The target is ThsB, a putative cyclic ADP-D-ribose synthase from Bacillus amyloliquefaciens. The site is a helical surface with exposed nonpolar side chains, bordered by lysines and loops.

Target sequence, possibly a single domain: MGYRNGNYAAFYVSEPFSESSLGANATKDFVSYNMLRAWKGKDNNYPFNDSHDKTYNVRDGSDWEKTLKPRLRKRLDQSKNIIFFLSKHTENSKALREEIDYGINVKGLPVIVVYPELSEKSDIIDCTTKVFRSEVVNLWSRVPVFKDSMLKVPTIHIPYKKDQIKKALENKDFMINSKISAGSVYFYPC

Starting minibinder, 66 residues: PVIVELTEDEAEELNIVPSMAKPFSSSSSIGRRNGRLVVTVEYTVSPDKELFLRLIVEEFLRLARQ

This is the structural model for those sequences.
Amino acid sequence: MGYRNGNYAAFYVSEPFSESSLGANATKDFVSYNMLRAWKGKDNNYPFNDSHDKTYNVRDGSDWEKTLKPRLRKRLDQSKNIIFFLSKHTENSKALREEIDYGINVKGLPVIVVYPELSEKSDIIDCTTKVFRSEVVNLWSRVPVFKDSMLKVPTIHIPYKKDQIKKALENKDFMINSKISAGSVYFYPC
Amino acid sequence: PVIVELTEDEAEELNIVPSMAKPFSSSSSIGRRNGRLVVTVEYTVSPDKELFLRLIVEEFLRLARQ
């Protein structure tokens, strides 16, 4: 095994996959992940080290037990954190459950939670009370294994902004080998 | 076909993003609209994929323009 140095993007992908796999691969969460790839592709200094290599592809072989599950586990084994895209379009797919369950409960990976529908820190947290917006808390329940497991690792909750994602990707507190304490739900102050 | 108008930066970023609707072809041209330089990209996809590709490009642009 090499260093655990990848950022593992976890996002909803429709099931089952088909020839027109566009539906399976073209969820809003998948678009959010691909925008991150575009930022890295345009600027080599952007701090995203994509665990999915050059291609994210779930259509080769399509067998869950033989192909997909072993592949995602191997990529998580080589990752330093999870980037979890969470929106009102996120559904609790088998793949997403496995990514979160294995990544948190087996590998202990910190999670950078990115909300594609939210652009400002004040959309995440009430800047006066320091309480998470109810809309954000409600999103956690869309993936029950995340809701049930999220306090077992450090999680940082950020809006979908290029510079906020960059800041989180550079933050060693949310990398496996230097992670901050679990048990809290983190955010950047307004 | 799906036709979109982009800035040069947006066109470069979209070209990097793997196509979520695999086009039969794509073409681009550079022109001016209201005095601004605009890249126009035309994607030729099957009719059943046109709405889907349009939604993908819309989401890409929403994220790029935040």

All structures and binding effects here are computed predictions, not experimental measurements.

The binder initially presents two helices. On the first, I16 rests against target A38 and K42, and M20 against target L22 and F30. On the second, I56, F60 and L63 cover target V31, M35 and Y160. Each variant is made from, and compared with, the best design so far, called the incumbent. Mutation positions always refer to the binder.

Problem: How do E to I at position 13, M to Q at 20, F to R at 52 and Q to R at 66 change affinity?

Solution: They are predicted to lower it greatly, and are discarded. The variant cannot be placed reliably on the target. Binder M20 and F52 both lean on target L22 in the incumbent, so making both polar may remove a nonpolar anchor, though no single mutation can be blamed.

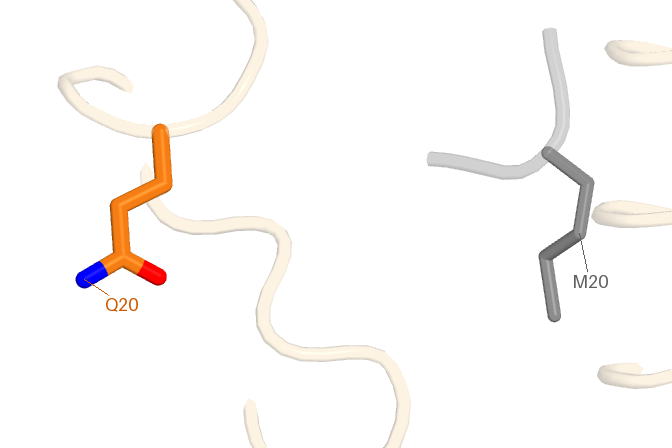
M to Q at position 20, overlaid with the old side chain gray and the new orange; target residues, otherwise blue, are too distant to appear. Each close-up shows one of several predicted models, with close polar atoms joined by dashes; the text goes by what most predictions agree on, which may be fewer bonds.

Problem: Do I to R at position 16, V to H at 17, P to V at 18 and L to N at 63 make the binder stickier?

Solution: No, it is predicted to be far less sticky, with no dependable bound arrangement. Binder I16 and L63 ordinarily cover target A38 and K42, and M35 and Y160, respectively. Polar replacements plausibly suit these surfaces poorly, and arginine could repel the lysine. The starting design stays.

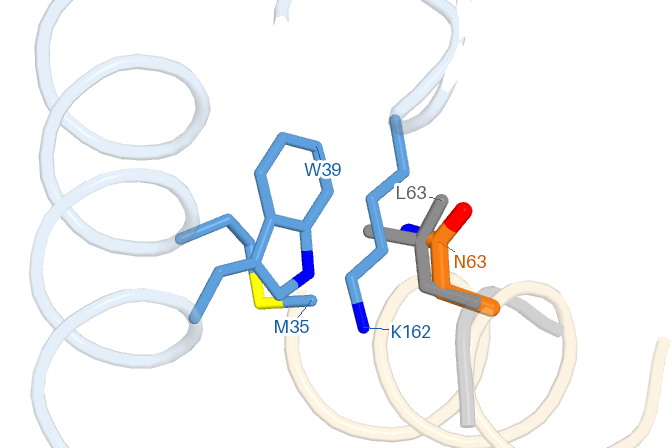
Overlay of L to N at position 63, with target M35, W39 and K162.

Problem: In your view, do E to I at position 13, V to I at 17, F to R at 52 and Q to R at 66 improve binding?

Solution: Yes, predicted binding improves, and this becomes the incumbent. The binder shifts, bringing I13 against target A38 and K42, and I17 against target N34 and A38, where their predecessors make little contact. Binder R52 exchanges packing on target L22 and A26 for a hydrogen bond to the target E19 backbone, while binder R66 bonds to the backbone of target P116, L118 and Y160. Binder E12 gains a salt bridge to target K42 as binder E59 loses its bridge to target K28.

The first variant shares three of these mutations, so keeping M20, adding I17, or both seems important.

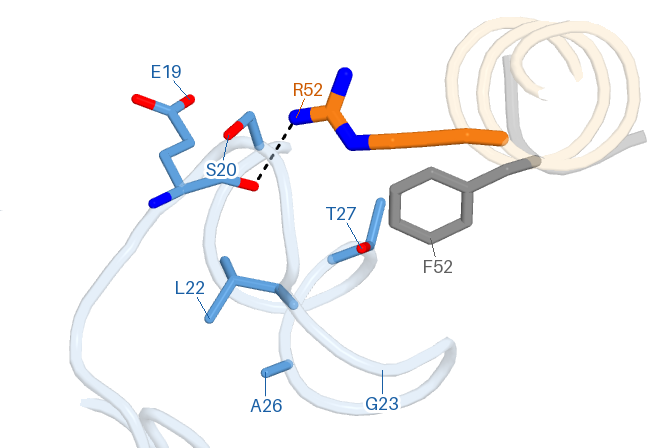
F to R at position 52, with target E19, S20, L22 and A26.

Problem: Does I to Y at position 13 weaken or strengthen the grip?

Solution: Neither, the modelled grip is essentially unchanged, and I13 stays. Tyrosine keeps target A38 and K42, reaches W39 and hydrogen-bonds to K162. Lost packing by binder I16 and I56 may offset those gains.

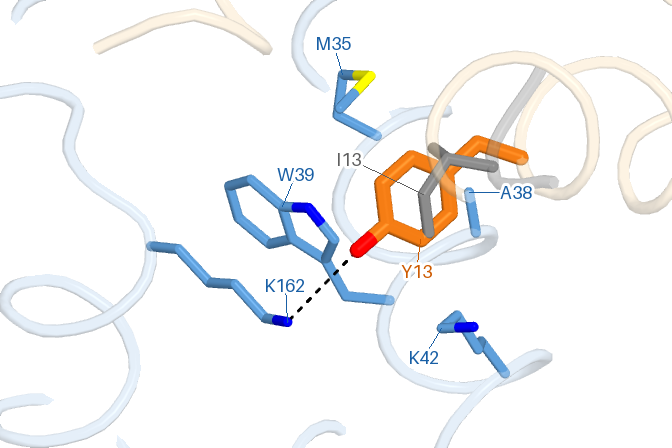
I to Y at position 13, with target A38, W39, K42 and K162.

Problem: Is a variant with I to T at position 3, E to K at 12, R to F at 52 and R to Q at 66 better, worse or the same?

Solution: Far worse in prediction, and it is dropped. No credible complex emerges. Binder K12 puts a like charge where glutamate pairs with target K42, and phenylalanine's side chain cannot hydrogen-bond to target E19. Either could contribute.

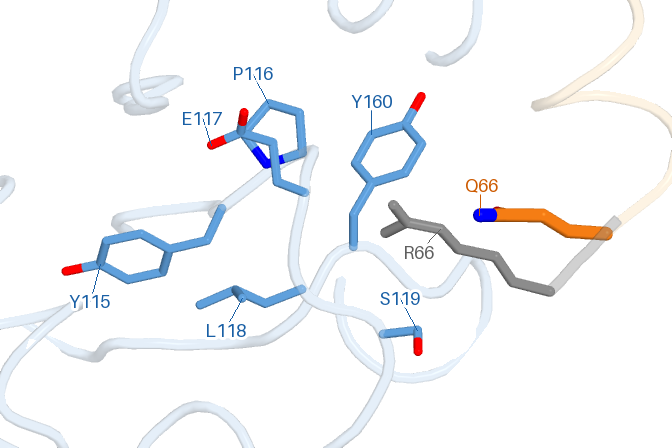
R to Q at position 66, with target P116, L118 and Y160.

Problem: How does R to Q at position 66, alone, change affinity?

Solution: It is expected to leave it about unchanged, so R66 remains. Glutamine makes the same hydrogen bonds to the backbone of target P116, L118 and Y160, suggesting that this loop needs no positive charge from its partner.

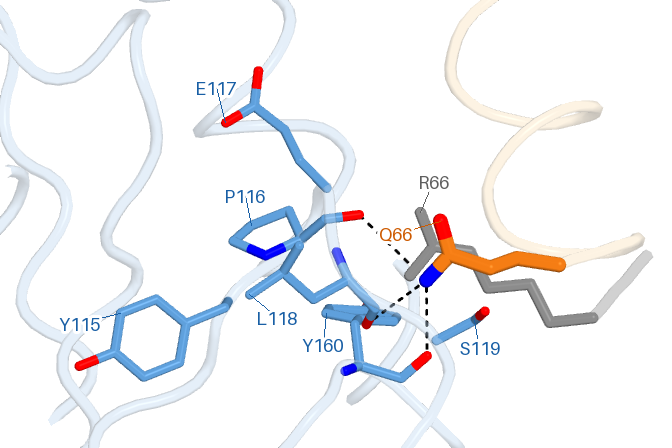
R to Q at position 66, beside target P116, L118, S119 and Y160.

Problem: Does R to D at position 62 make the binder stickier?

Solution: No, it is computed to be less sticky, and R62 stays. Arginine hydrogen-bonds to the backbone of target P116, whereas aspartate makes no lasting contact, probably because it is short and cannot donate to a carbonyl. The salt bridge from binder E12 to target K42 also disappears.

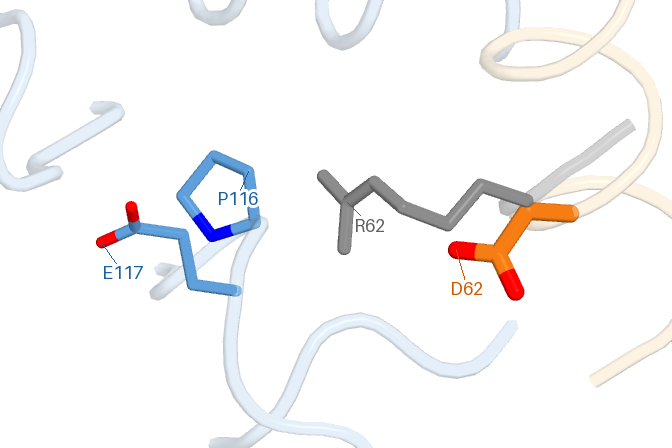
R to D at position 62, with target P116 and E117.

Problem: Would you expect S to A at position 19, E to L at 50, R to F at 52 and R to Q at 66 to improve binding?

Solution: No, predicted binding worsens, and the incumbent holds. Binder A19 trades hydrogen bonds with target E19 and N34 for contact with target F30. Binder F52 touches target E19 and T27 but lacks the backbone bond, and position 50 stays off the interface. Since Q66 alone is neutral, the lost hydrogen bonds are plausible causes.

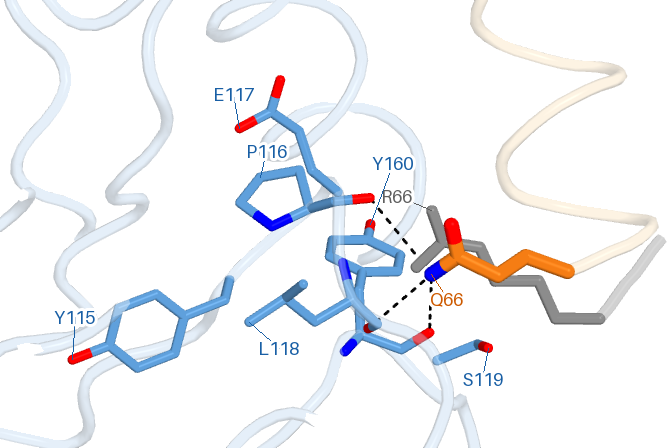
R to Q at position 66, near target Y115, P116 and Y160.

Problem: Do D to E at position 9, I to L at 16, F to Y at 60 and R to Q at 66 weaken or strengthen the grip?

Solution: Neither, the predicted grip holds about level, and none is adopted. Binder E9 preserves the salt bridge with target K42, and L16 and Q66 keep their predecessors' partners. Binder Y60 still covers target M35, adding contact with V31 and a hydrogen bond to N34 on the same helix. Preserving each side chain's role probably explains the tolerance.

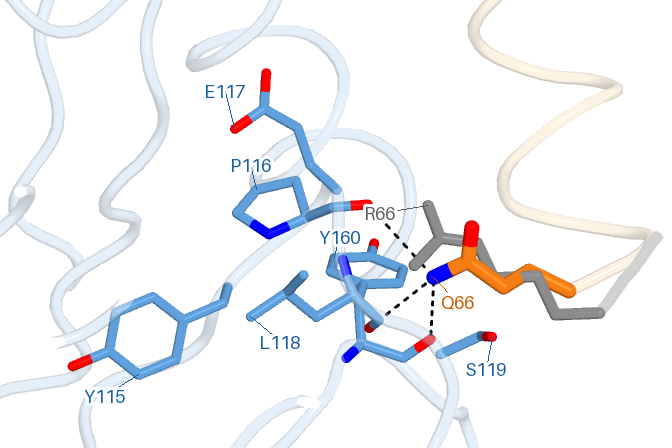
R to Q at position 66, with target P116, E117 and L118.

Problem: Is F to I at position 24 better, worse or the same for binding?

Solution: Better, by prediction, and it joins the incumbent. Neither side chain at this strand position contacts the target steadily, so the effect is presumably indirect. Binder I13, I16 and M20 gain packing against target M35, R37 and F30, respectively, while both isoleucines leave target K42.

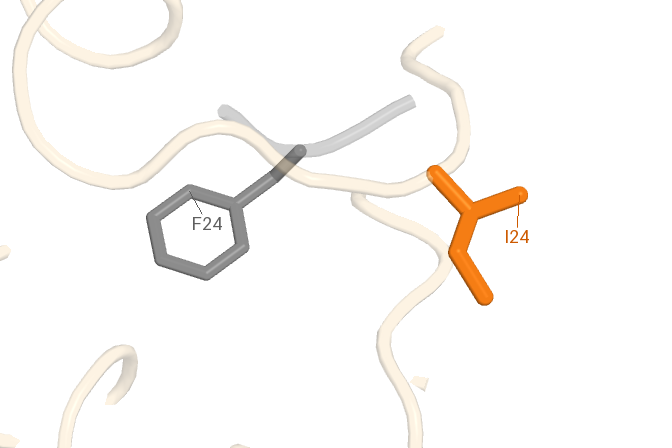
Overlay of F to I at position 24, with no target residue nearby.

Problem: How do E to Y at position 12, M to K at 20, L to V at 55 and A to K at 64 change affinity?

Solution: They sharply lower predicted affinity and are rejected, with the binder's placement left uncertain. In the incumbent, M20 lies against target F30, V31 and N34, and L55 against target A24, T27 and K28. Disturbing both patches while adding positive charge near a lysine-bearing helix may be too much.

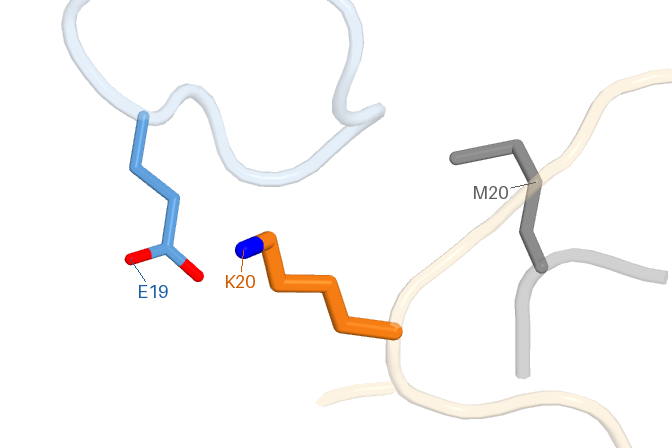
Overlay of M to K at position 20, with target E19.

Problem: Do S to A at position 19, M to Q at 20, R to F at 52 and R to Q at 66 make the binder stickier?

Solution: No, it is modelled as less sticky, so the incumbent stays. Binder Q20 leaves methionine's patch to hydrogen-bond with target E19, L22 and T27, while binder F52 gives up the backbone bond to target E19. New hydrogen bonds need not repay such losses, since polar groups must shed water to form them.

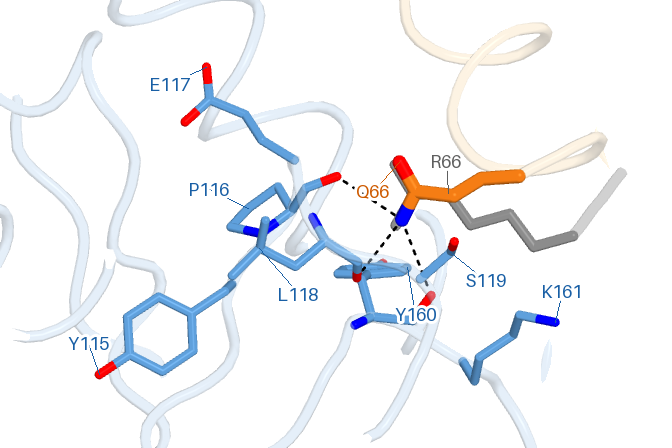
R to Q at position 66, with target S119, Y160 and K161.

Problem: In your view, does S to H at position 19 help the binder stick?

Solution: No, predicted binding stays roughly where it is, and S19 is retained. Both side chains only graze target E19, which may explain the indifference.

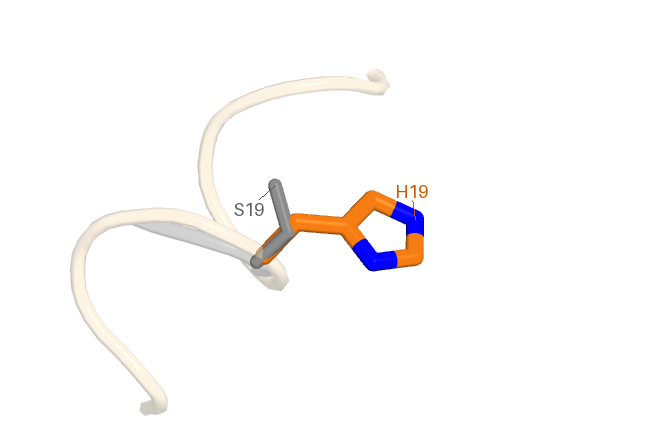
S to H at position 19, with no target residue close enough to draw.

Problem: Does M to R at position 20 weaken or strengthen the grip?

Solution: Neither, the computed grip is about the same, and M20 stays. Arginine abandons target F30, V31 and N34 but forms a salt bridge with target E19. That charge pair may compensate for the lost packing.

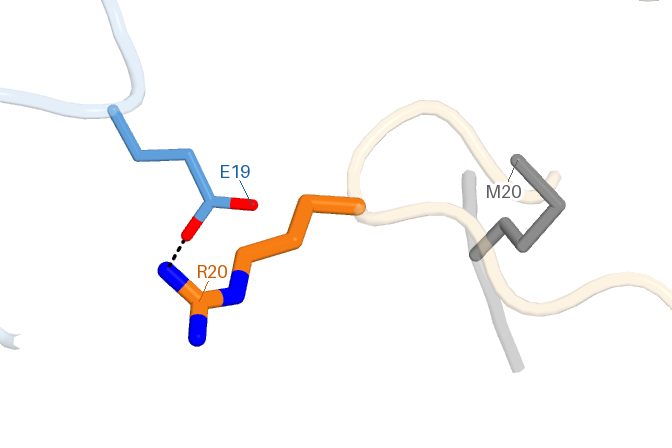
Overlay of M to R at position 20, with target E19.

Problem: Is F to I at position 60 better, worse or the same for binding?

Solution: It is predicted to be far worse, yielding no trustworthy complex, and F60 remains. The ring spans target V31, N34 and M35, which shorter, branched isoleucine probably cannot do. Given the earlier tolerance of tyrosine, aromatic size and shape seem to matter beyond being nonpolar.

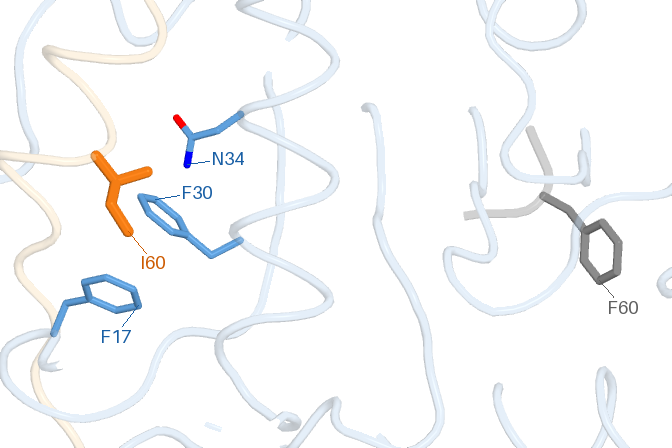
Overlay of F to I at position 60, with target F17, F30 and N34.

Problem: How does N to D at binder position 34 change affinity?

Solution: It is predicted to raise it slightly, and is carried forward. Neither residue in this binder loop touches the target consistently, so contacts do not explain the gain.

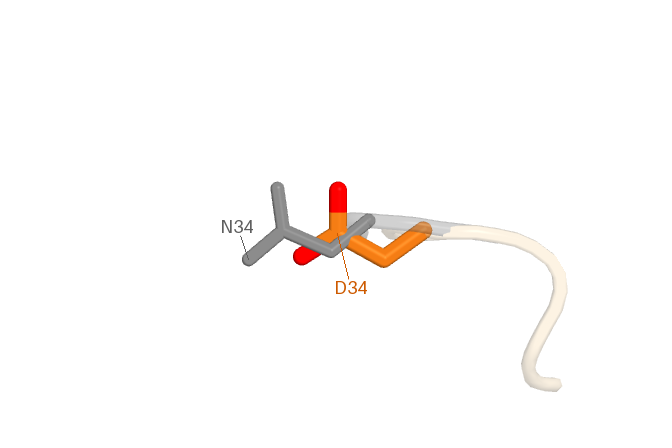
N to D at binder position 34, with no target residue nearby.

Problem: Does L to S at position 63 make the binder stickier?

Solution: No, it is expected to be far less sticky, with no reliable placement, and L63 is kept. Leucine rests against target Y160, and small, polar serine probably leaves that surface uncovered. This agrees with the earlier variant carrying asparagine here.

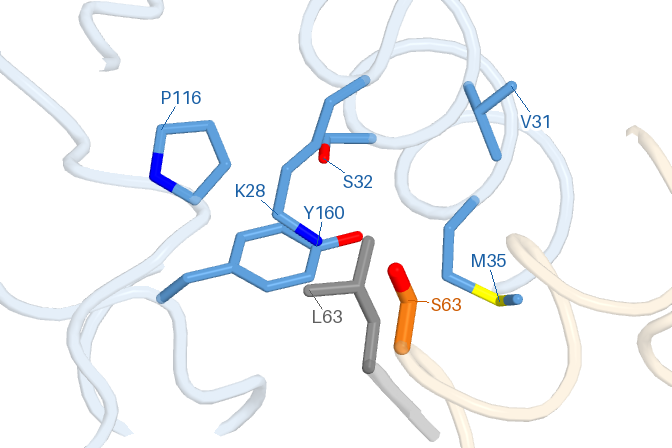
L to S at position 63, with target V31, M35, P116 and Y160.

Problem: Would you expect M to Q at position 20, alone, to improve binding?

Solution: No, predicted binding worsens, and M20 stays. Glutamine retains target F30 but loses V31 and N34, and binder R52 moves its backbone bond from target E19 to S20. Glutamine apparently supplies neither methionine's nonpolar coverage nor arginine's compensating charge.

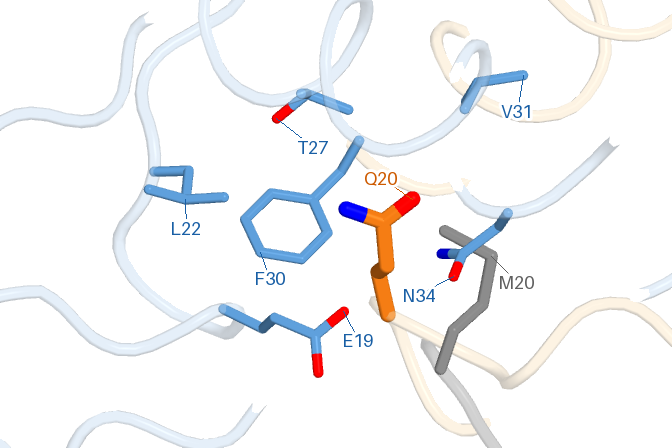
M to Q at position 20, with target E19, F30, V31 and N34.

The best design combines E to I at position 13, V to I at 17, F to I at 24, N to D at 34, F to R at 52 and Q to R at 66. It is predicted to bind far better than the start, with moderate confidence in its interface.

Final sequence: PVIVELTEDEAEILNIIPSMAKPISSSSSIGRRDGRLVVTVEYTVSPDKELRLRLIVEEFLRLARR

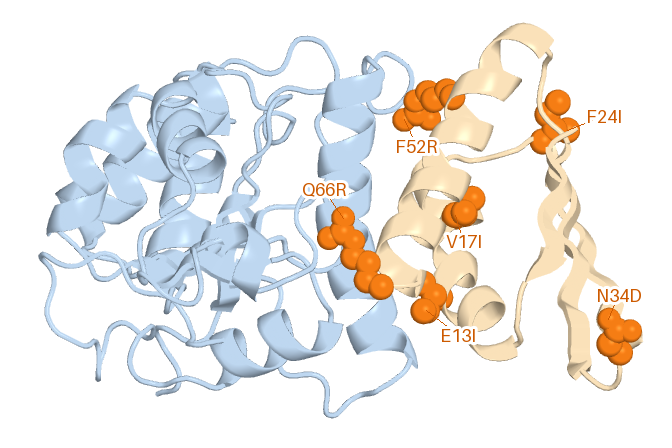
The final complex, with the target pale blue, the binder pale orange and side chains changed from the start as orange spheres.

The predictions favor a nonpolar core against target V31, M35 and Y160, built from an aromatic ring at binder position 60 and leucine at 63. Binder I13, I16, L55 and I56 extend this packing along the target's helical surface, and tyrosine also serves at 13. Position 20 suits methionine against target F30, V31 and N34, or arginine paired with target E19. Away from the interface, binder I24 helps, as does D34 slightly.

At the edges, the predictions favor long donors that reach the target backbone: arginine at binder position 62 for P116, arginine or glutamine at 66 for P116, L118 and Y160, and probably arginine at 52 for E19, though that mutation is never tested alone. An acidic residue at binder position 9 pairs with target K42. The clearest choices to avoid are isoleucine at 60, a small polar residue at 63, aspartate at 62 and glutamine at 20.